User: The target is large ribosomal subunit protein uL30 from Thermoplasma acidophilum.

Target sequence: MLAVIRIRGRTGIKEDIADTAHLMRLNRINHLVLLNENEVVKGMLQKVKDYVTWGEIDLDTLELLLKNRLLFRGRKHLTEEELKEKTGFTSYRDLAQALIDGKIKPSEIADAVPVIRLNPPKGGYEAIRKSYRSGGSSGYRGSDINQLIRRMIISGVDLNGKREN

Starting nanobody, numbered sequentially: EVKLVESGGGLVQPGGSLRLSCAASGRIFNINDMGWYRQTPGKQRDLVAGIDRKRISAYGDSVKGRFTISRDNTKNTVYLQMNSLKPEDTAVYYCAASLDEEVPFFYFKYWGQGTQVTVSS

This is the structural model for those sequences.
């Protein structure tokens, strides 16, 4: 499962790239979408590669993401009891595991808002106009996406795992 | 409820062309995204092409340049023009649709029953 994050705004964007980002519902900086890989998704990611960063989300990061940031119809965050009533999953960890295992697609989560809004990353992006391979922020980053996501979920959490509160 | 009906499948020689059509009917408020999937026996359905309400489209690399997706919003109908067909394009082609403009493009909820396309080798 891929997590894809929009990292650059609309200034100077070519129309075809903007259209592709819109199809992915990545319309604003710091928005995240969860995607299953396929031939079309791979092509779309190459098209928008300078405006997004992506990689494979792991179970622990996905659980944290869903627990803190997944919204449902009416922009409501659900408790685990409400989650069970809405979706049949007893916890966000169980939901995250089902997504990782491919038992459920992101679009099949009843009443879930498919675009996840994140904070700007603590410590900022590396460099939004330079590729990850070259020491910047854009494009594929593999499992390093998980560290970035964690810096964007909880304000005040240190990158080295220390809690500030 | 949304009902999708595909047509236009058949047998064609390599290098040939077919045009698939899919009409949506039922209680349709607004069809947002429409698309075409294909499936060969023993494999999962693969997204071939999709198109949104504004006619913005995306294609798989294996069909890019050969296939063209289009839509008629007044008829809630999507088309797939398939040119330069190859034996590997042989599959059941499924129409798909989404009513939810907030869902990313390739997460369709409604499906047709499929139409067979066979490209003879």
């Amino acid at each position: 499962m891929l997590a894809v994050i929009r990292i650059r705004g609309r200034t100077g964007i070519k129309e075809d790239i903007a259209d592709t980002a819109h199809l992915m519902r990545l319309n604003r900086i710091n928005h995240l979408v969860l995607l299953n890989e396929n031939e079309v998704v791979k092509g779309m990611l190459q098209k928008v590669k300078d405006y997004v960063t992506w990689g494979e989300i792991d179970l622990d990061t996905l659980e944290l993401l869903l627990k803190n940031r997944l919204l449902f119809r009416g922009r409501k965050h659900l408790t685990e009891e409400e989650l069970k009533e809405k979706t049949g999953f007893t916890s966000y960890r169980d939901l995250a595991q089902a997504l990782i295992d491919g038992k459920i697609k992101p679009s099949e989560i009843a009443d879930a808002v498919p675009v996840i809004r994140l904070n700007p990353p603590k410590g900022g992006y590396e460099a939004i106009r330079k590729s990850y391979r070259s020491g910047g922020s854009s494009g594929y980053r593999g499992s390093d996406i998980n560290q970035l996501i964690r810096r964007m979920i909880i304000s005040g959490v240190d990158l080295n795992g220390k809690r500030e509160n | 409820e949304v009902k999708l009906v595909e047509s236009g499948g058949g047998l064609v020689q390599p290098g040939g062309s077919l045009r698939l059509s899919c009409a949506a009917s039922g209680r349709i408020f607004n069809i947002n995204d429409m698309g075409w999937y294909r499936q060969t026996p023993g494999k999962q359905r693969d997204l071939v092409a999709g198109i949104d309400r504004k006619r913005i489209s995306a294609y798989g690399d294996s069909v890019k340049g050969r296939f063209t997706i289009s839509r008629d919003n007044t008829k809630n109908t999507v088309y797939l023009q398939m040119n330069s067909l190859k034996p590997e394009d042989t599959a059941v082609y499924y129409c798909a649709a989404s009513l939810d403009e907030e869902v990313p493009f390739f997460y369709f909820k409604y499906w047709g029953q499929g139409t067979q396309v066979t490209v003879s080798s």

Model: Every structure and binding effect here is computed, not measured.

User: What does E102L+P104V do in the first round?

Model: In the binder's CDR3, Glu102 and Pro104 both rest against target Pro114, and Pro104 also meets target Arg25 and Val33. Predicted binding is about the same, so the starting design remains the baseline. Val104 keeps proline's partners and Leu102 adds target Arg73 and Asp111 through Val113, but a lost backbone hydrogen bond between binder Phe105 and target Leu23 may offset that.

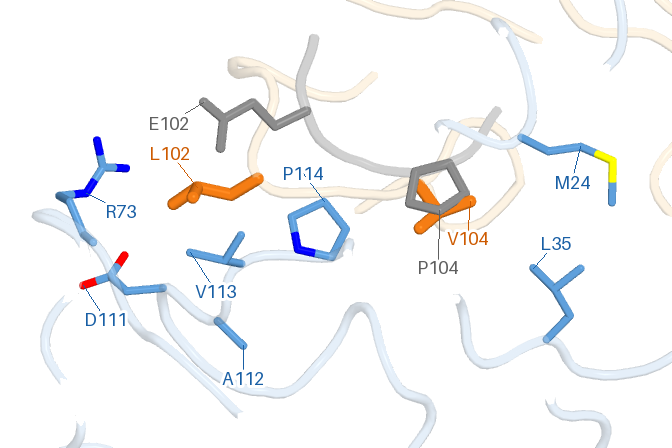
E102L+P104V, with old side chains gray, new ones orange, and target residues including Arg73 and Pro114 blue. Throughout, dashed lines are the polar contacts of just the one model drawn; a bond that most other predictions lack is treated as absent in the text.

User: What about P104V+Y107Q?

Model: This pairs the same proline substitution with one at binder Tyr107, which hydrogen-bonds to the backbone of target Leu34 and Asn36 and touches Leu35, Pro106 and Ser107. The variant is predicted to bind worse and is set aside. It cannot be placed reliably on the target, but since Val104 is tolerated in round one, losing the aromatic ring is the likelier cause.

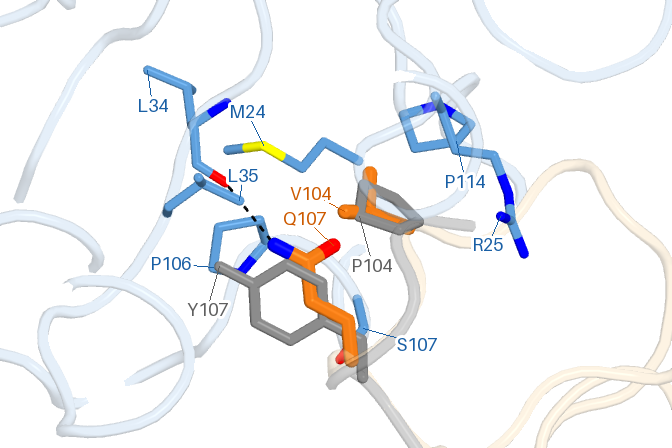
P104V+Y107Q near target Arg25, Leu34, Leu35 and Pro106.

User: And V103A alone?

Model: Binder Val103 makes a backbone hydrogen bond to target Arg25 and leans on Pro114. Predicted binding is much stronger, making this the baseline. Ala103 keeps both contacts while its neighbours shift: binder Pro104 gains target Met24, binder Phe106 gains target Val40, and binder Tyr107 trades target Leu35 and Asn36 for Pro114. The smaller side chain probably lets the loop settle more comfortably.

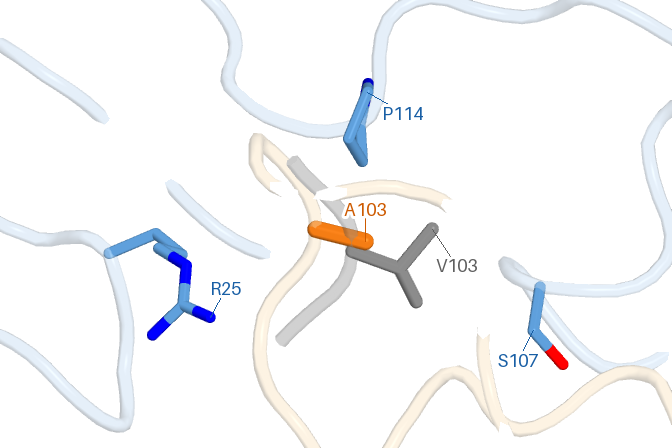
V103A beside target Arg25, Ser107 and Pro114.

User: How does E102D+F105L fare?

Model: In this baseline, binder Glu102 forms a salt bridge with target Arg75, while binder Phe105 touches target Leu23 and Met44. The predicted effect is positive, and both substitutions carry forward. Asp102 loses the bridge and only grazes the target. Leu105 gives up Met44 but retains the packing and backbone bond with Leu23. Contacts alone do not explain the gain, and neither substitution can be credited separately.

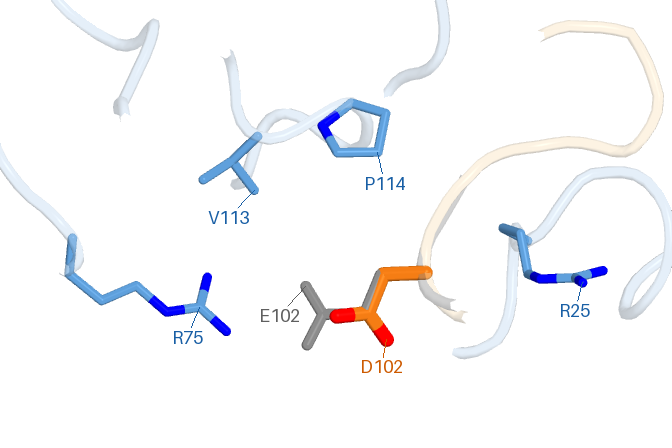
E102D with target Arg25, Arg75 and Pro114.

User: What happens with A103V+L105F?

Model: Binder Ala103 sits against target Arg25 and Pro114, and binder Leu105 against target Leu23. This is a far poorer predicted binder, so the baseline stands. Phe105 regains target Met44, but Val103 loses Pro114, and the loop's contacts from Pro104 to target Met24 and from Tyr107 to target Pro114 disappear. That mirrors round three, suggesting that valine's branched side chain unsettles the loop.

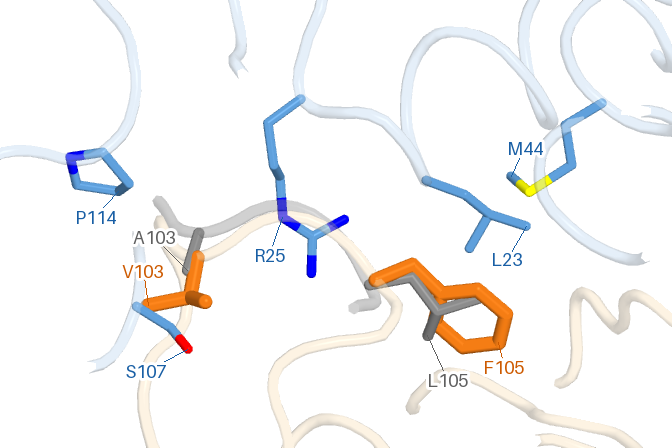
A103V+L105F among target Leu23, Arg25, Met44 and Pro114.

User: And D33N+I56L+F106G?

Model: Asp33 in CDR1 forms a salt bridge with target Arg25, and Ile56 in CDR2 touches target Asp19 and Leu23. Binder Phe106 lies on target Leu35, Val40, Val41 and Met44. The variant is predicted to bind better and becomes the baseline. Asn33 only brushes Arg25, Leu56 keeps isoleucine's partners, and Gly106 has no lasting contact, while binder Tyr107 now presses on target Leu34 and Leu35. Glycine may relieve strain in the loop, though this round cannot separate the three substitutions.

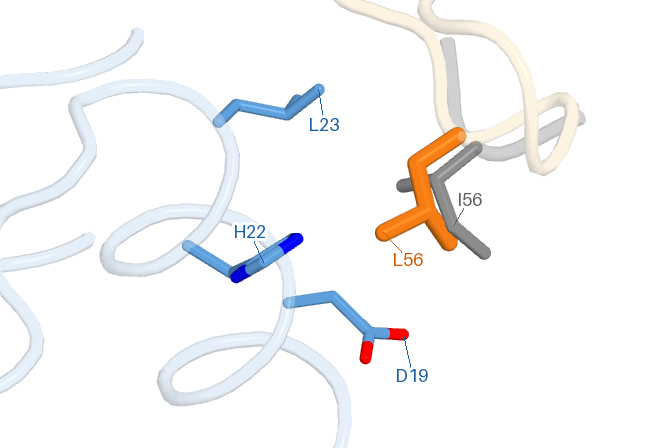
I56L beside target Asp19, His22 and Leu23.

User: What does A103W+P104Y do?

Model: Binder Ala103 bonds through its backbone to target Arg25, and binder Pro104 nestles among target Met24, Arg25, Val33 and Pro114. Predicted binding is much weaker, and the pair is dropped. No dependable bound arrangement emerges, but two bulky aromatics plausibly overfill this close-fitting stretch.

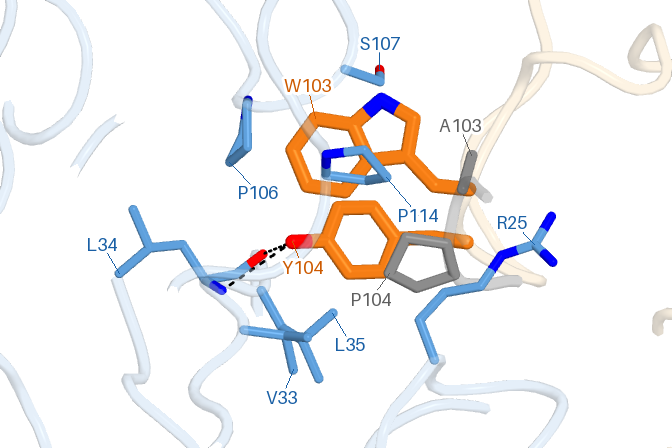
A103W+P104Y near target Arg25, Val33 and Pro114.

User: How about D102Q+Y107H?

Model: Binder Asp102 now touches target Pro114. Binder Tyr107 bonds to the backbone of target Leu34 and contacts Leu34, Leu35, Pro106, Ser107 and Pro114. The predicted effect is neutral, leaving the baseline in place. Gln102 still meets Pro114, His107 keeps the hydrogen bond plus Pro106 and Ser107, and framework Asp46 gains target Asn38 and Glu39. A ring that can donate a hydrogen bond may be what matters at 107, which would fit the earlier glutamine result.

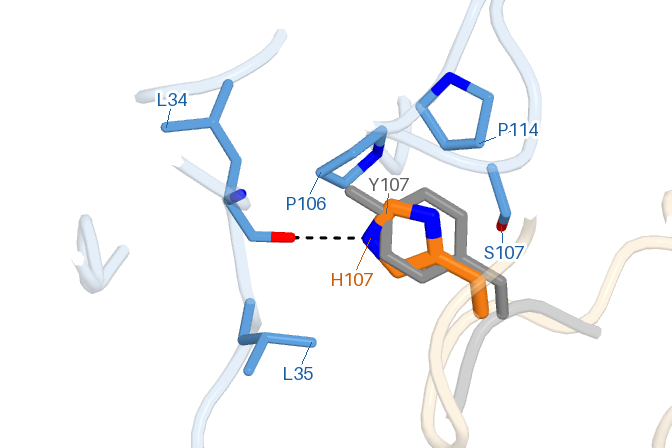
Y107H with target Leu34, Pro106 and Ser107.

User: What about N33D+L56I?

Model: Binder Asn33 has only a glancing contact with target Arg25, and binder Leu56 lies against target Asp19 and Leu23. Predicted binding is stronger, giving a new baseline. Ile56 keeps those partners, Asp33 restores the salt bridge, and binder Asn32 adds a hydrogen bond to Arg25, so charge pairing is the likely reason. This design differs from the round four baseline only by F106G, so the two gains since then also support glycine at 106.

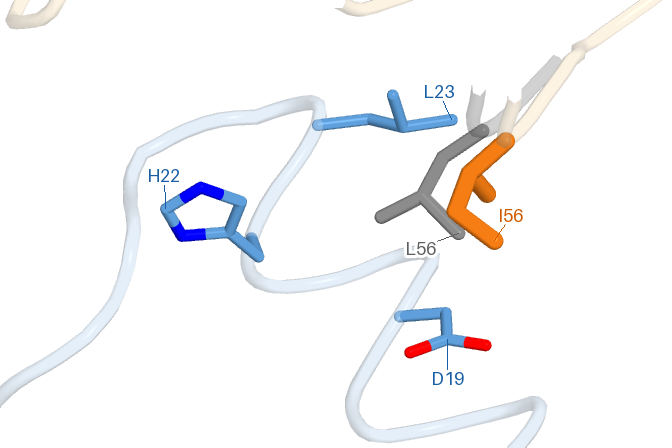
L56I alongside target Asp19, His22 and Leu23.

User: And I28T+D33N+R55G?

Model: Binder Ile28 and Arg55 have no persistent target contact, while binder Asp33 pairs with target Arg25. Predicted binding hardly changes, and the baseline stays. Thr28 and Gly55 remain unengaged. Asn33 hydrogen-bonds to Arg25 as binder Asn32 lets go, and binder Asp100 and Asp102 reach target Pro114. The salt bridge therefore seems replaceable in this combination.

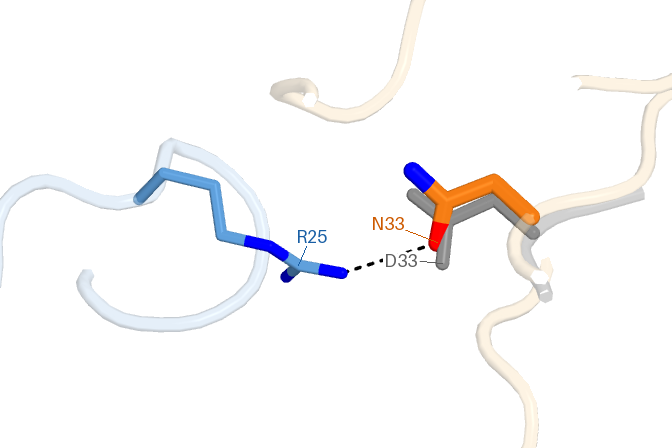
D33N next to target Arg25.

User: What comes of D52N+P104V+L105F?

Model: Binder Asp52 and Leu105 both contact target Leu23, and binder Pro104 touches target Met24, Arg25, Val33, Leu35 and Pro114. The predicted effect is strongly negative, so none is kept. The modelled complex is too uncertain to show new contacts. Proline's rigidity may matter more with glycine at 106, but either of the other substitutions could be responsible.

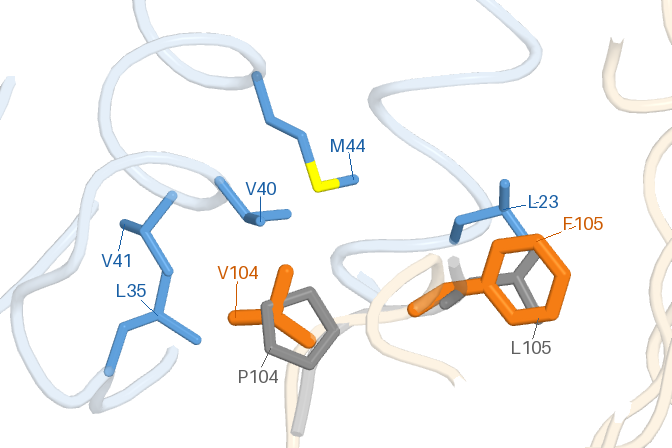
P104V+L105F near target Leu23, Leu35 and Met44, with the old binder laid onto the new pose.

User: What does F108N do?

Model: Binder Phe108 only skims target Ser107. The variant is predicted to bind about equally well and is not adopted. Asn108 is just as peripheral, which probably explains the tolerance, although binder Asp100 and Asp102 again pick up target Pro114.

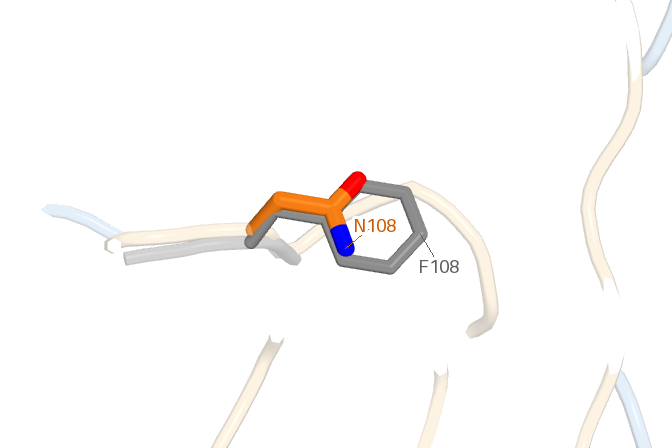
F108N, with no target residue near enough to draw.

User: How does I56F+E101R compare?

Model: Binder Ile56 touches target Asp19 and Leu23, and binder Glu101 makes a backbone hydrogen bond to target Arg25. Predicted binding is similar, so the baseline holds. Phe56 keeps only Asp19, and binder Asn32 loses its bond to Arg25. Arg101 retains the backbone bond, which may be why reversing the side chain's charge is tolerated.

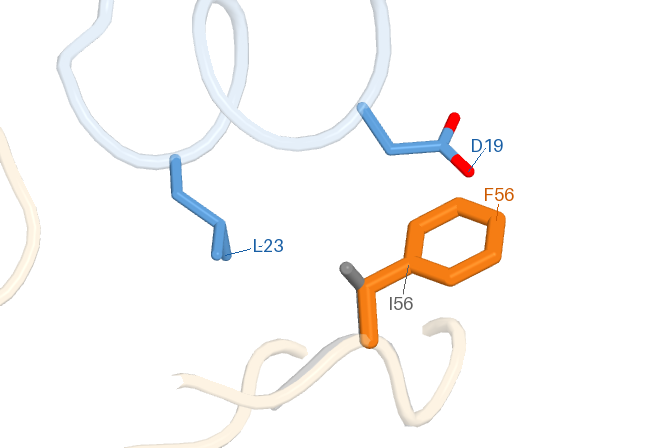
I56F with target Asp19 and Leu23.

User: And N32L+A58V?

Model: Binder Asn32 hydrogen-bonds to target Arg25, and Ala58 in CDR2 rests on target Met44. The result is a poorer predicted binder and is not kept. Leu32 loses contact, Val58 spreads onto target Leu23 and Val40 as well, and binder Arg53 comes close to Arg25. Charge repulsion or crowding at 58 may be the cost, since other variants lose the Asn32 bond without a penalty.

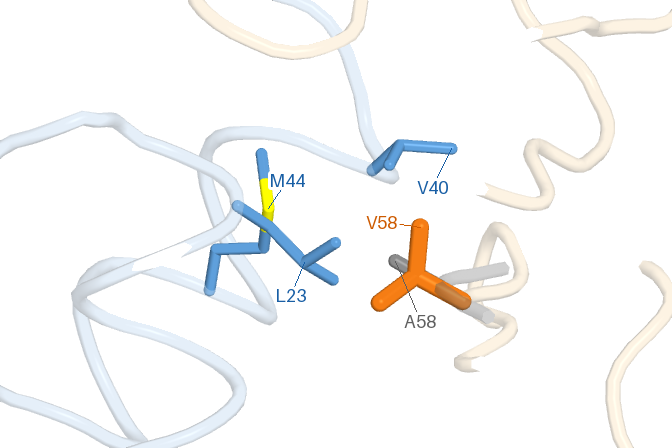
A58V among target Leu23, Val40 and Met44.

User: Which design ranks best overall?

Model: The round nine baseline, which carries E102D+V103A+F105L+F106G and is predicted to bind far better than the start, with a confidently modelled interface.

Its sequence: EVKLVESGGGLVQPGGSLRLSCAASGRIFNINDMGWYRQTPGKQRDLVAGIDRKRISAYGDSVKGRFTISRDNTKNTVYLQMNSLKPEDTAVYYCAASLDEDAPLGYFKYWGQGTQVTVSS

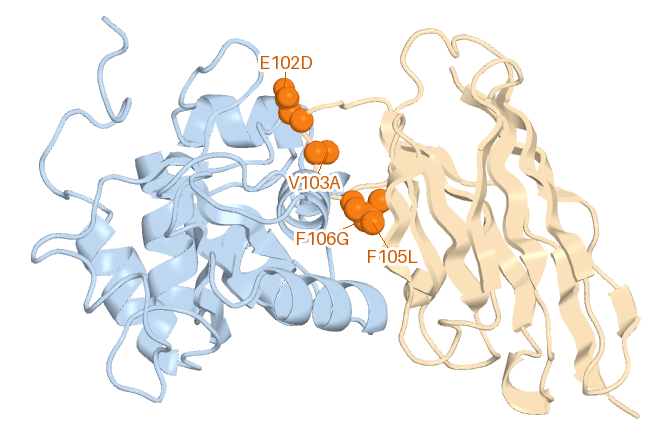
The whole complex, with the target pale blue, the binder pale orange, and side chains that differ from the start as orange spheres.

User: What does this target want from a binder?

Model: The predictions favor surrounding target Arg25 with polar partners: binder Asn32, aspartate or possibly asparagine at 33, and the backbone at 101 and 103. In CDR3 they favor a small alanine at 103, proline at 104, leucine at 105 against target Leu23, glycine at 106, and a hydrogen-bonding ring at 107 for the backbone of target Leu34. Binder Asp52, Ile56 and Ala58 cover the target helices around Leu23 and Met44, while framework Leu47, Asp61 and Ser62 meet target Val40 and Glu39.

Binder positions 28, 55, 56, 101, 102 and 108 appear tolerant. The predictions disfavor valine at 103, paired aromatics at 103 and 104, and the combinations P104V+Y107Q, D52N+P104V+L105F and N32L+A58V. Overall, a compact loop that sits well seems to count for more than extra side-chain contact.